# Fitting a minibinder to a Leptospira sigma subunit

This site on a Leptospira RNA polymerase sigma subunit poses a problem of mixed chemistry. Its mostly helical surface sets leucines, phenylalanine and methionine beside charged and polar groups. A binder has to cover the oily parts without stranding a charge away from water.

The target sequence: MATRKDFMDALYREYSGKIFDFLYKYSSGNPEIAMDLMQDTFLNFFRKYSDTDIDQEQAIRLLYTIARNRSINYSRKFSTVKESGNSEMQEFQEQKLSFVRKAELKDLEERLLVCLDELEEDEKYALILRFMEDYNLTTIAEIMNISVSTASRLIVKATAKVTEIAEKKNLKP

The starting binder, a 67-residue minibinder with three helices: NEEEEESSSSKNIKRFLLFILMLLYRKADDPEDREYYLEYIEAVVEEGGFSAEEIEEVLEEVEEELQ

The predicted pose of the binder on its target:
């Protein structure tokens, strides 16, 4: 029989990367912020639930809920764009055409993630869970604590909005 | 394995990007915009390693969205 400590350790091992990835996408692609928020998420979760008898499904829902709430609170306190610490002018002229193409795609991915900031918070949440974390509608509804019908409408609305924003802003460098 | 996990997570972002680019291609009237979107669609498919089946799934999602 696994102890609560063993359960919490396994949970961290299995989900820290998934929570980081969610936070990276939710926080406009800033890996330093995503790492800090991921660690804060797990610390908050362990402090609150280390003595609570919860199963894995409940733990996953709580982890995503805490992560989202921490990201929202961070955005409200710090509305400044984080400066890039290392001027990344590593345009190596000796690099192949495929490297240049990869860098252009990475920039486009980041611009798409920035478009998500124009959405309402629950719209961004549902859309990231649906399209980037690849959860089905039932699981999204459970994570967000809403009906399946509400999750479906929210995703349809979020998809239409991000497409419109991308059309207006992401297409013209 | 680390390589496969990163590829899967990075692939999900690229899959969403592919979906959006295909929608934008379908909505575009300007031939230069359409060529721009096709160029990036091709790049995303190549870098993401999308199979023909995966591309078809994304196209079906695009058709549903356009209805």
């Amino acid at each position: 029989m696994a102890t609560r400590k063993d359960f919490m350790d396994a949970l961290y091992r299995e989900y820290s990367g998934k929570i980081f990835d969610f936070l990276y996408k939710y926080s406009s692609g800033n890996p330093e912020i995503a790492m800090d928020l991921m660690q804060d998420t797990f610390l908050n979760f362990f402090r609150k639930y280390s003595d609570t008898d919860i199963d894995q499904e409940q733990a996953i829902r709580l982890l995503y809920t805490i992560a989202r709430n921490r990201s929202i609170n961070y955005s409200r306190k710090f509305s400044t764009v984080k400066e890039s610490g290392n001027s990344e002018m590593q345009e190596f002229q000796e690099q192949k055409l495929s490297f240049v193409r990869k860098a252009e795609l990475k920039d486009l991915e980041e611009r798409l993630l920035v478009c998500l900031d124009e959405l309402e918070e629950d719209e961004k949440y549902a859309l990231i869970l649906r399209f980037m974390e690849d959860y089905n509608l039932t699981t999204i509804a459970e994570i967000m604590n809403i009906s399946v019908s509400t999750a479906s409408r929210l995703i349809v609305k979020a998809t239409a909005k991000v497409t419109e924003i991308a059309e207006k802003k992401n297409l013209k460098p | 394995n680390e390589e496969e996990e990163e590829s899967s997570s990075s692939k999900n972002i690229k899959r969403f990007l592919l979906f959006i680019l295909m929608l934008l291609y379908r909505k575009a009237d300007d031939p230069e915009d359409r060529e721009y979107y096709l160029e990036y669609i091709e790049a995303v498919v190549e870098e993401g390693g999308f199979s023909a089946e995966e591309i078809e799934e994304v196209l079906e999602e695009v058709e549903e969205e356009l209805q």

All structures and outcomes here are predictions from a structural model, unverified by experiment.

Each candidate is built from and compared with the reference, the best design so far. Changes are always in the binder. Residues numbered above 67 belong to the target, and its lower-numbered residues are labelled as such.

## L24->F and Y37->D

Problem: What follows from phenylalanine in helix 1 and aspartate in helix 2?

Solution: Predicted binding is greatly reduced. F24 meets the same target residues as the leucine, A166, E167 and L171, but the binder shifts. Y37 grazed L171, while D37 finds no lasting partner. Either extra bulk or the new charge could be responsible.

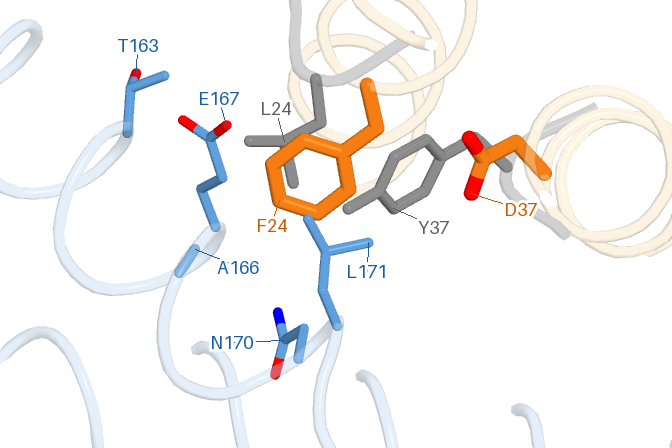
L24->F and Y37->D near target A166, E167 and L171, with old side chains gray, new ones orange and target residues blue. Only one of the repeated predictions is pictured each time, with dashes for its possible hydrogen bonds; some don't hold up in repeat predictions, and the text doesn't count them.

## F16->Y and Y36->M

Problem: How does a hydroxyl at 16 fare alongside methionine at 36?

Solution: This candidate is expected to be a weaker binder. F16 nestles among target L112, L127, F131 and M132. Tyrosine hydrogen-bonds to T159 but gives up M132, while M36 settles against K172 and P173. Binder S9 also loses its hydrogen bond to target D21. A hydroxyl may suit the oily pocket poorly, though the two changes cannot be separated.

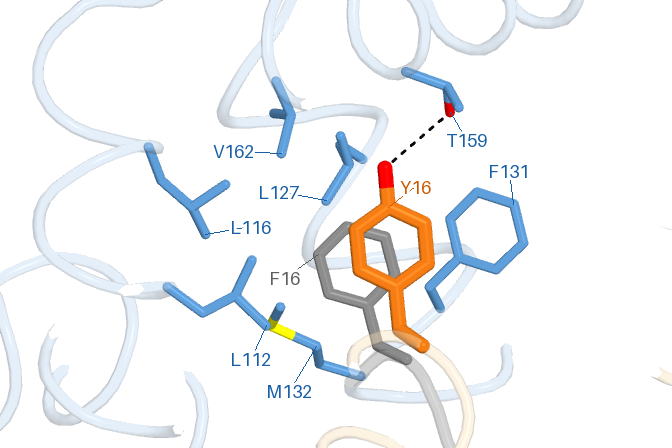
F16->Y with target L112, L127, F131, M132 and T159.

## L17->W and Y40->K

Problem: What do tryptophan in helix 1 and lysine in helix 2 do together?

Solution: Predicted binding drops sharply. L17 rested on target L108 and L112, and Y40 on L105 and L108. The candidate has no reliable placement, so its contacts are unknown. Crowding at 17 and charge at 40 could each disrupt this leucine patch.

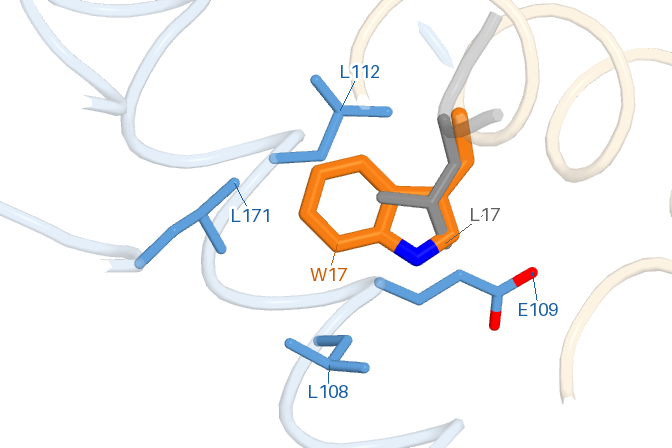
L17->W with target L108, E109 and L112.

## F16->L and L17->F

Problem: What if these helix 1 neighbours trade side chains?

Solution: A much weaker binder is expected. L16 keeps only F131 from the phenylalanine's pocket. F17 leaves L108 to lie against E109, L112 and L113, and the binder moves. The composition is identical, so where the bulk sits appears to matter.

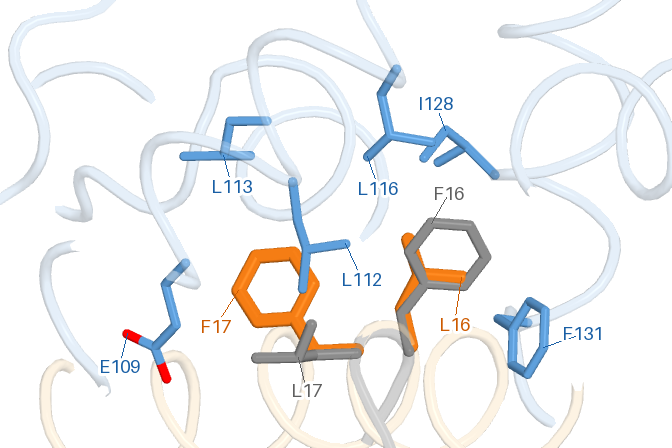
F16->L and L17->F near target E109, L112, L113 and F131, with the old binder laid onto the new pose.

## F19->W

Problem: How does a larger ring fare at 19 in helix 1?

Solution: Predicted binding is reduced. F19 touches both F131 and T159 on the target, whereas tryptophan keeps only T159. Losing the contact between aromatic side chains is the likely cost.

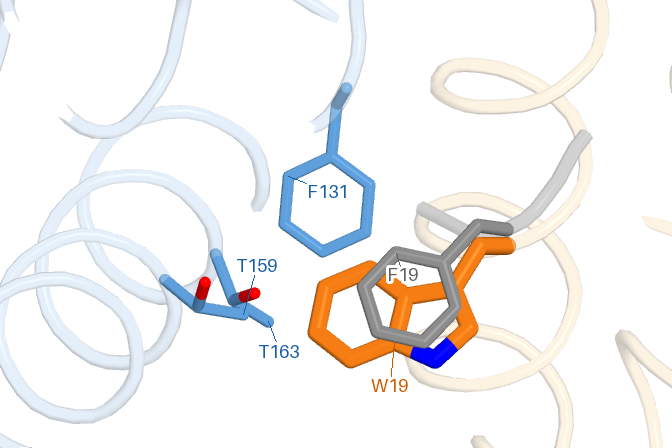
F19->W with target F131, T159 and T163.

## I20->R

Problem: What happens with arginine at 20 in helix 1?

Solution: Predicted binding is greatly reduced. I20 only brushes target L112, V162, T163 and A166, yet with arginine the model finds no convincing complex. These largely nonpolar surroundings probably cannot accommodate a long, charged side chain.

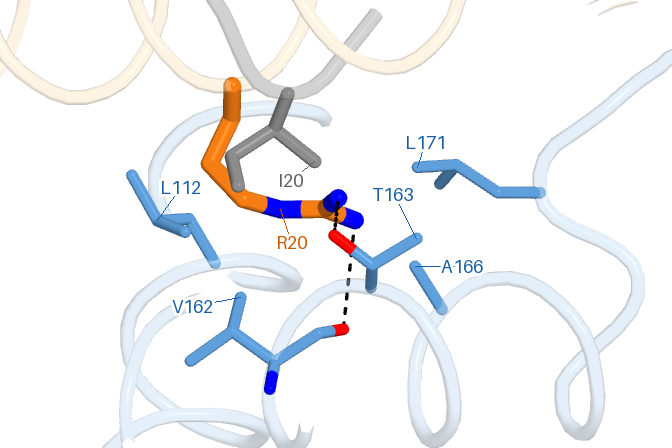
I20->R with target L112, V162, T163 and A166.

## A43->K and E47->G

Problem: How does helix 2 respond to lysine and glycine a turn apart?

Solution: The pair is expected to weaken binding. A43 lay against target R101 and L105, and E47 against K102 and L105. Their replacements merely skim E104 and L105, and binder E46 loses its salt bridge to R101. Lysine may be repelled by this basic patch, and glycine may loosen the helix.

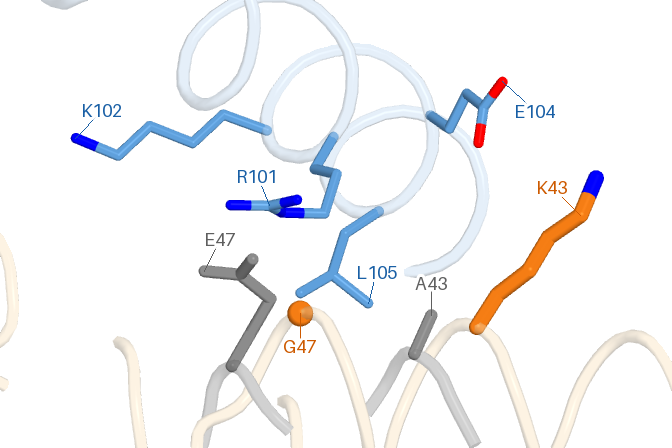
A43->K and E47->G with target R101, K102, E104 and L105.

## L21->F and Y37->E

Problem: What comes of phenylalanine in helix 1 and glutamate in helix 2?

Solution: Predicted binding is reduced. F21 keeps the leucine's contact with target L108 and adds L171, while E37 forms a salt bridge with K172. Binder L24 loses L171, but the contacts do not clearly explain the decline.

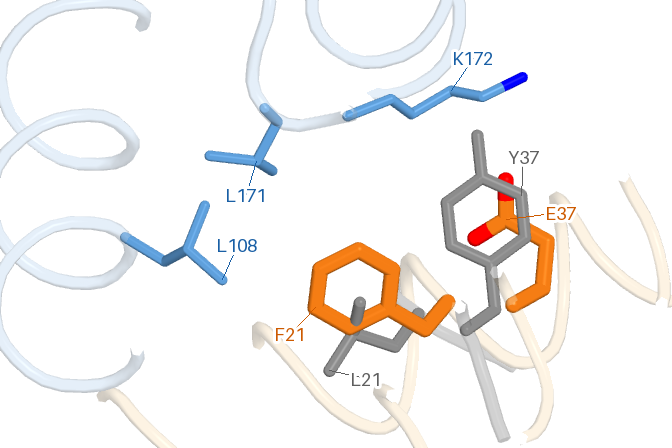
L21->F and Y37->E with target L108, L171 and K172.

## F16->K

Problem: How does lysine fare at 16 in helix 1?

Solution: This candidate is expected to be a far weaker binder. It has no trustworthy pose. Phenylalanine filled the space between target L112, L127, F131 and M132, none of which could offset the cost of burying a charge.

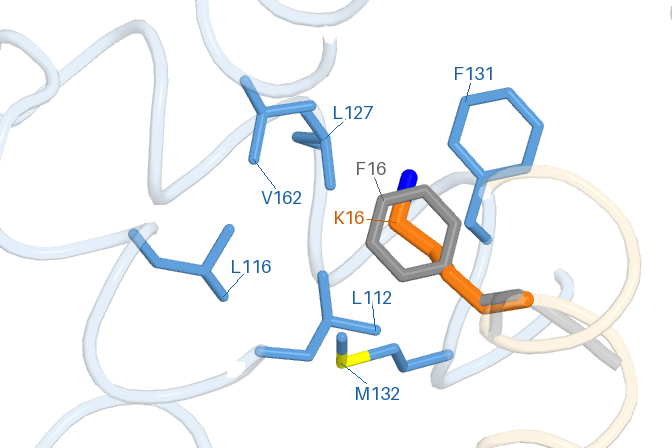
F16->K, laid onto the earlier design's pose, with target L112, L127, F131 and M132.

## Y37->W

Problem: What does tryptophan do at 37 in helix 2?

Solution: Predicted binding is reduced. Tryptophan presses on target L171, which tyrosine hardly reached, but binder L24 loses that same partner. The larger ring may simply displace an existing contact.

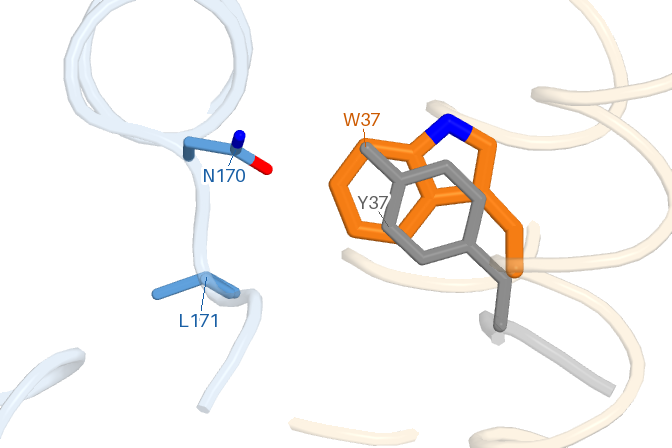
Y37->W with target N170 and L171.

## E65->Q

Problem: What if an acid in helix 3 becomes an amide?

Solution: Predicted binding is improved, and this candidate becomes the reference. Q65 keeps the glutamate's contact with target T159, adds V156 and hydrogen-bonds to the V156 backbone. An amide can donate a hydrogen to a backbone carbonyl, which a carboxylate cannot, and this plausibly explains the gain. As the binder shifts, its E61 forms a salt bridge with R130, and its F16 trades L127 for L116.

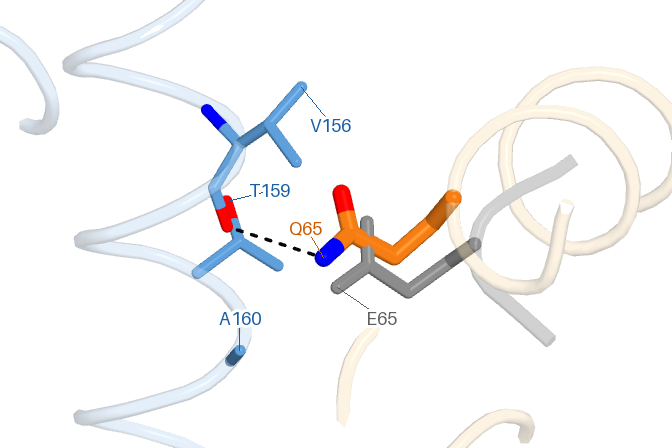
E65->Q with target V156, T159 and A160.

## F16->M

Problem: With Q65 in place, how does methionine fare at 16?

Solution: Predicted binding is essentially unchanged, so F16 stays. Methionine retains target L112 and F131, loses L116 and M132, and reaches target K25. In the shifted pose, binder N12 leaves M132 for a hydrogen bond to target D21. A flexible, nonpolar side chain seems able to stand in for the ring.

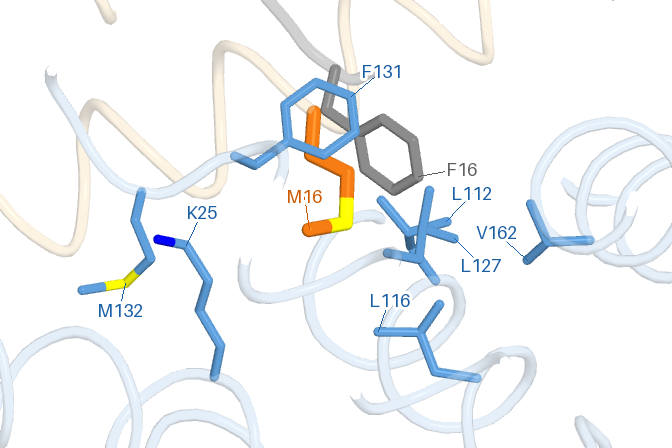
F16->M with target K25, L112, L116, F131 and M132.

## S9->K and Q65->Y

Problem: What follows from lysine in helix 1 and tyrosine in helix 3?

Solution: A weaker binder is expected. S9 hydrogen-bonded to target D21 and K25, whereas K9 only leans on D21. Y65 still covers V156 and T159, but its backbone hydrogen bond is to A160 instead of V156. The binder moves and the E61 salt bridge with R130 disappears. Either change could be the cause.

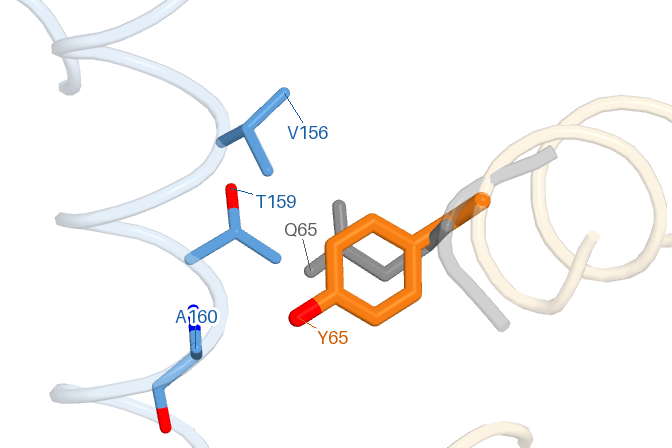
Q65->Y with target V156, T159 and A160.

## L21->D

Problem: What does aspartate do at 21 in helix 1?

Solution: Predicted binding is reduced. Neither the reference's L21 nor the new aspartate touches the target consistently, but binder L24 loses L171 and A43 loses L105. The effect looks indirect, perhaps because aspartate supports a helix less well than leucine.

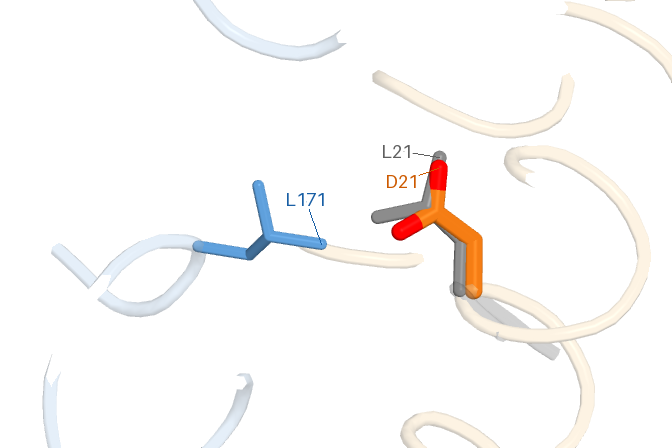
L21->D with target L171.

## L24->E and E46->K

Problem: How does an acid in helix 1 combine with a charge reversal in helix 2?

Solution: Predicted binding falls steeply. L24 sat against target T163, E167 and L171, and E46 paired with R101. No dependable pose remains. Both changes would bring like charges together, E24 with E167 and K46 with R101, so repulsion is a reasonable guess.

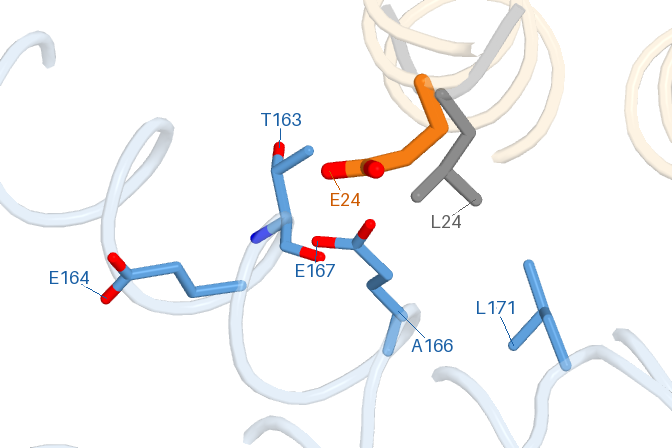
L24->E, laid onto the earlier design's pose, with target T163, E167 and L171.

## I13->M and K14->I

Problem: What do methionine and isoleucine do side by side in helix 1?

Solution: This candidate is expected to be a stronger binder and becomes the reference. I13 touched target K25 and E109. As the pose shifts, M13 keeps E109 and reaches L112, L113 and M132. I14 barely meets E109, so the lysine's salt bridge is gone. Broader nonpolar packing may outweigh that loss, though neither change is tested alone.

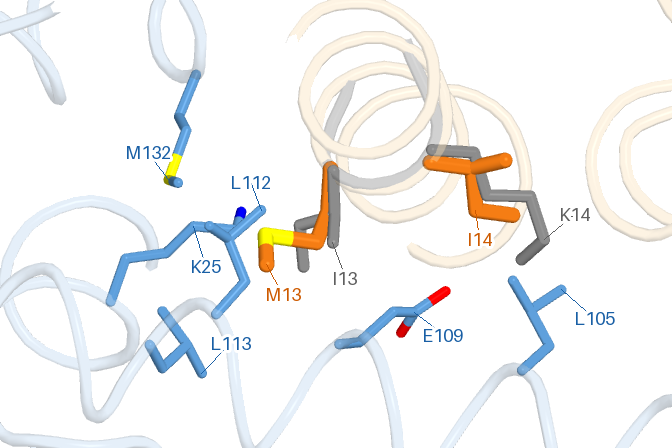
I13->M and K14->I with target K25, E109, L112, L113 and M132.

## N12->L and A52->E

Problem: What happens with leucine in helix 1 and glutamate in helix 3?

Solution: Predicted binding stays about level, and the reference stands. L12 gives up the asparagine's hydrogen bond to the target's M132 backbone, but still touches M132 and adds D134. Binder F16 loses L116, and position 52 stays clear of the target. Gains and losses may roughly cancel.

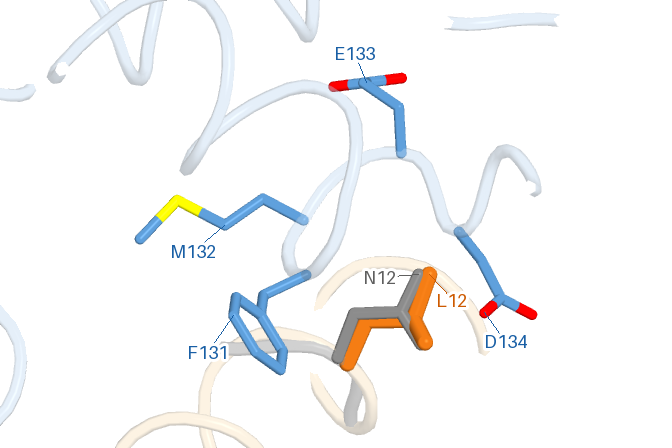
N12->L with target F131, M132 and D134.

## What this target wants from a binder

The best design carries E65->Q, I13->M and K14->I, and its predicted binding is greatly improved over the start.

Its sequence: NEEEEESSSSKNMIRFLLFILMLLYRKADDPEDREYYLEYIEAVVEEGGFSAEEIEEVLEEVEEQLQ

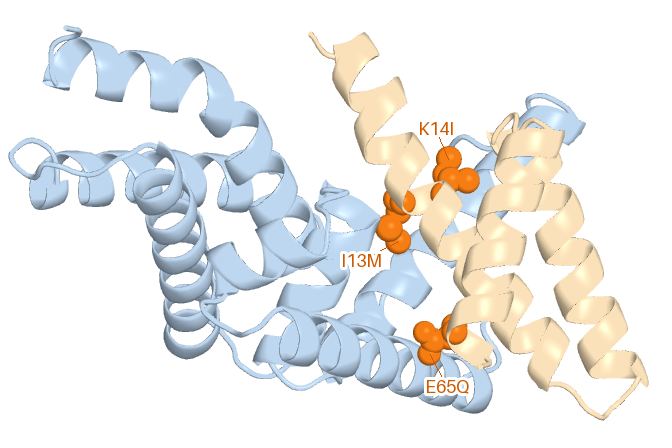
The final complex, with the target pale blue, the binder pale orange and side chains that differ from the start as orange spheres.

The predictions favor a nonpolar face on helix 1. Binder M13, F16, L17 and I20 gather around target L112, F19 meets F131 and T159, and L24 rests on T163 and E167. Position 16 accepts phenylalanine or methionine, while 19 prefers phenylalanine to tryptophan. In helix 2, Y40, V44 and E47 cover the patch around L105 and L108.

Around that core, the predictions favor well-matched polar groups. A neutral amide at 65 bonds to the V156 backbone, S9 bonds to target D21 and K25, and the acids D33 and E61 pair with K172 and R130. Position 12 appears more forgiving.

The changes to avoid, by these predictions, are positive charge at 16 or 20, aspartate at 21 and tryptophan at 19 or 37. Paired changes also cast doubt on large rings at 17, like charges facing E167 or R101, and acids at 37. An added contact is no guarantee of stronger predicted binding, especially when it displaces another.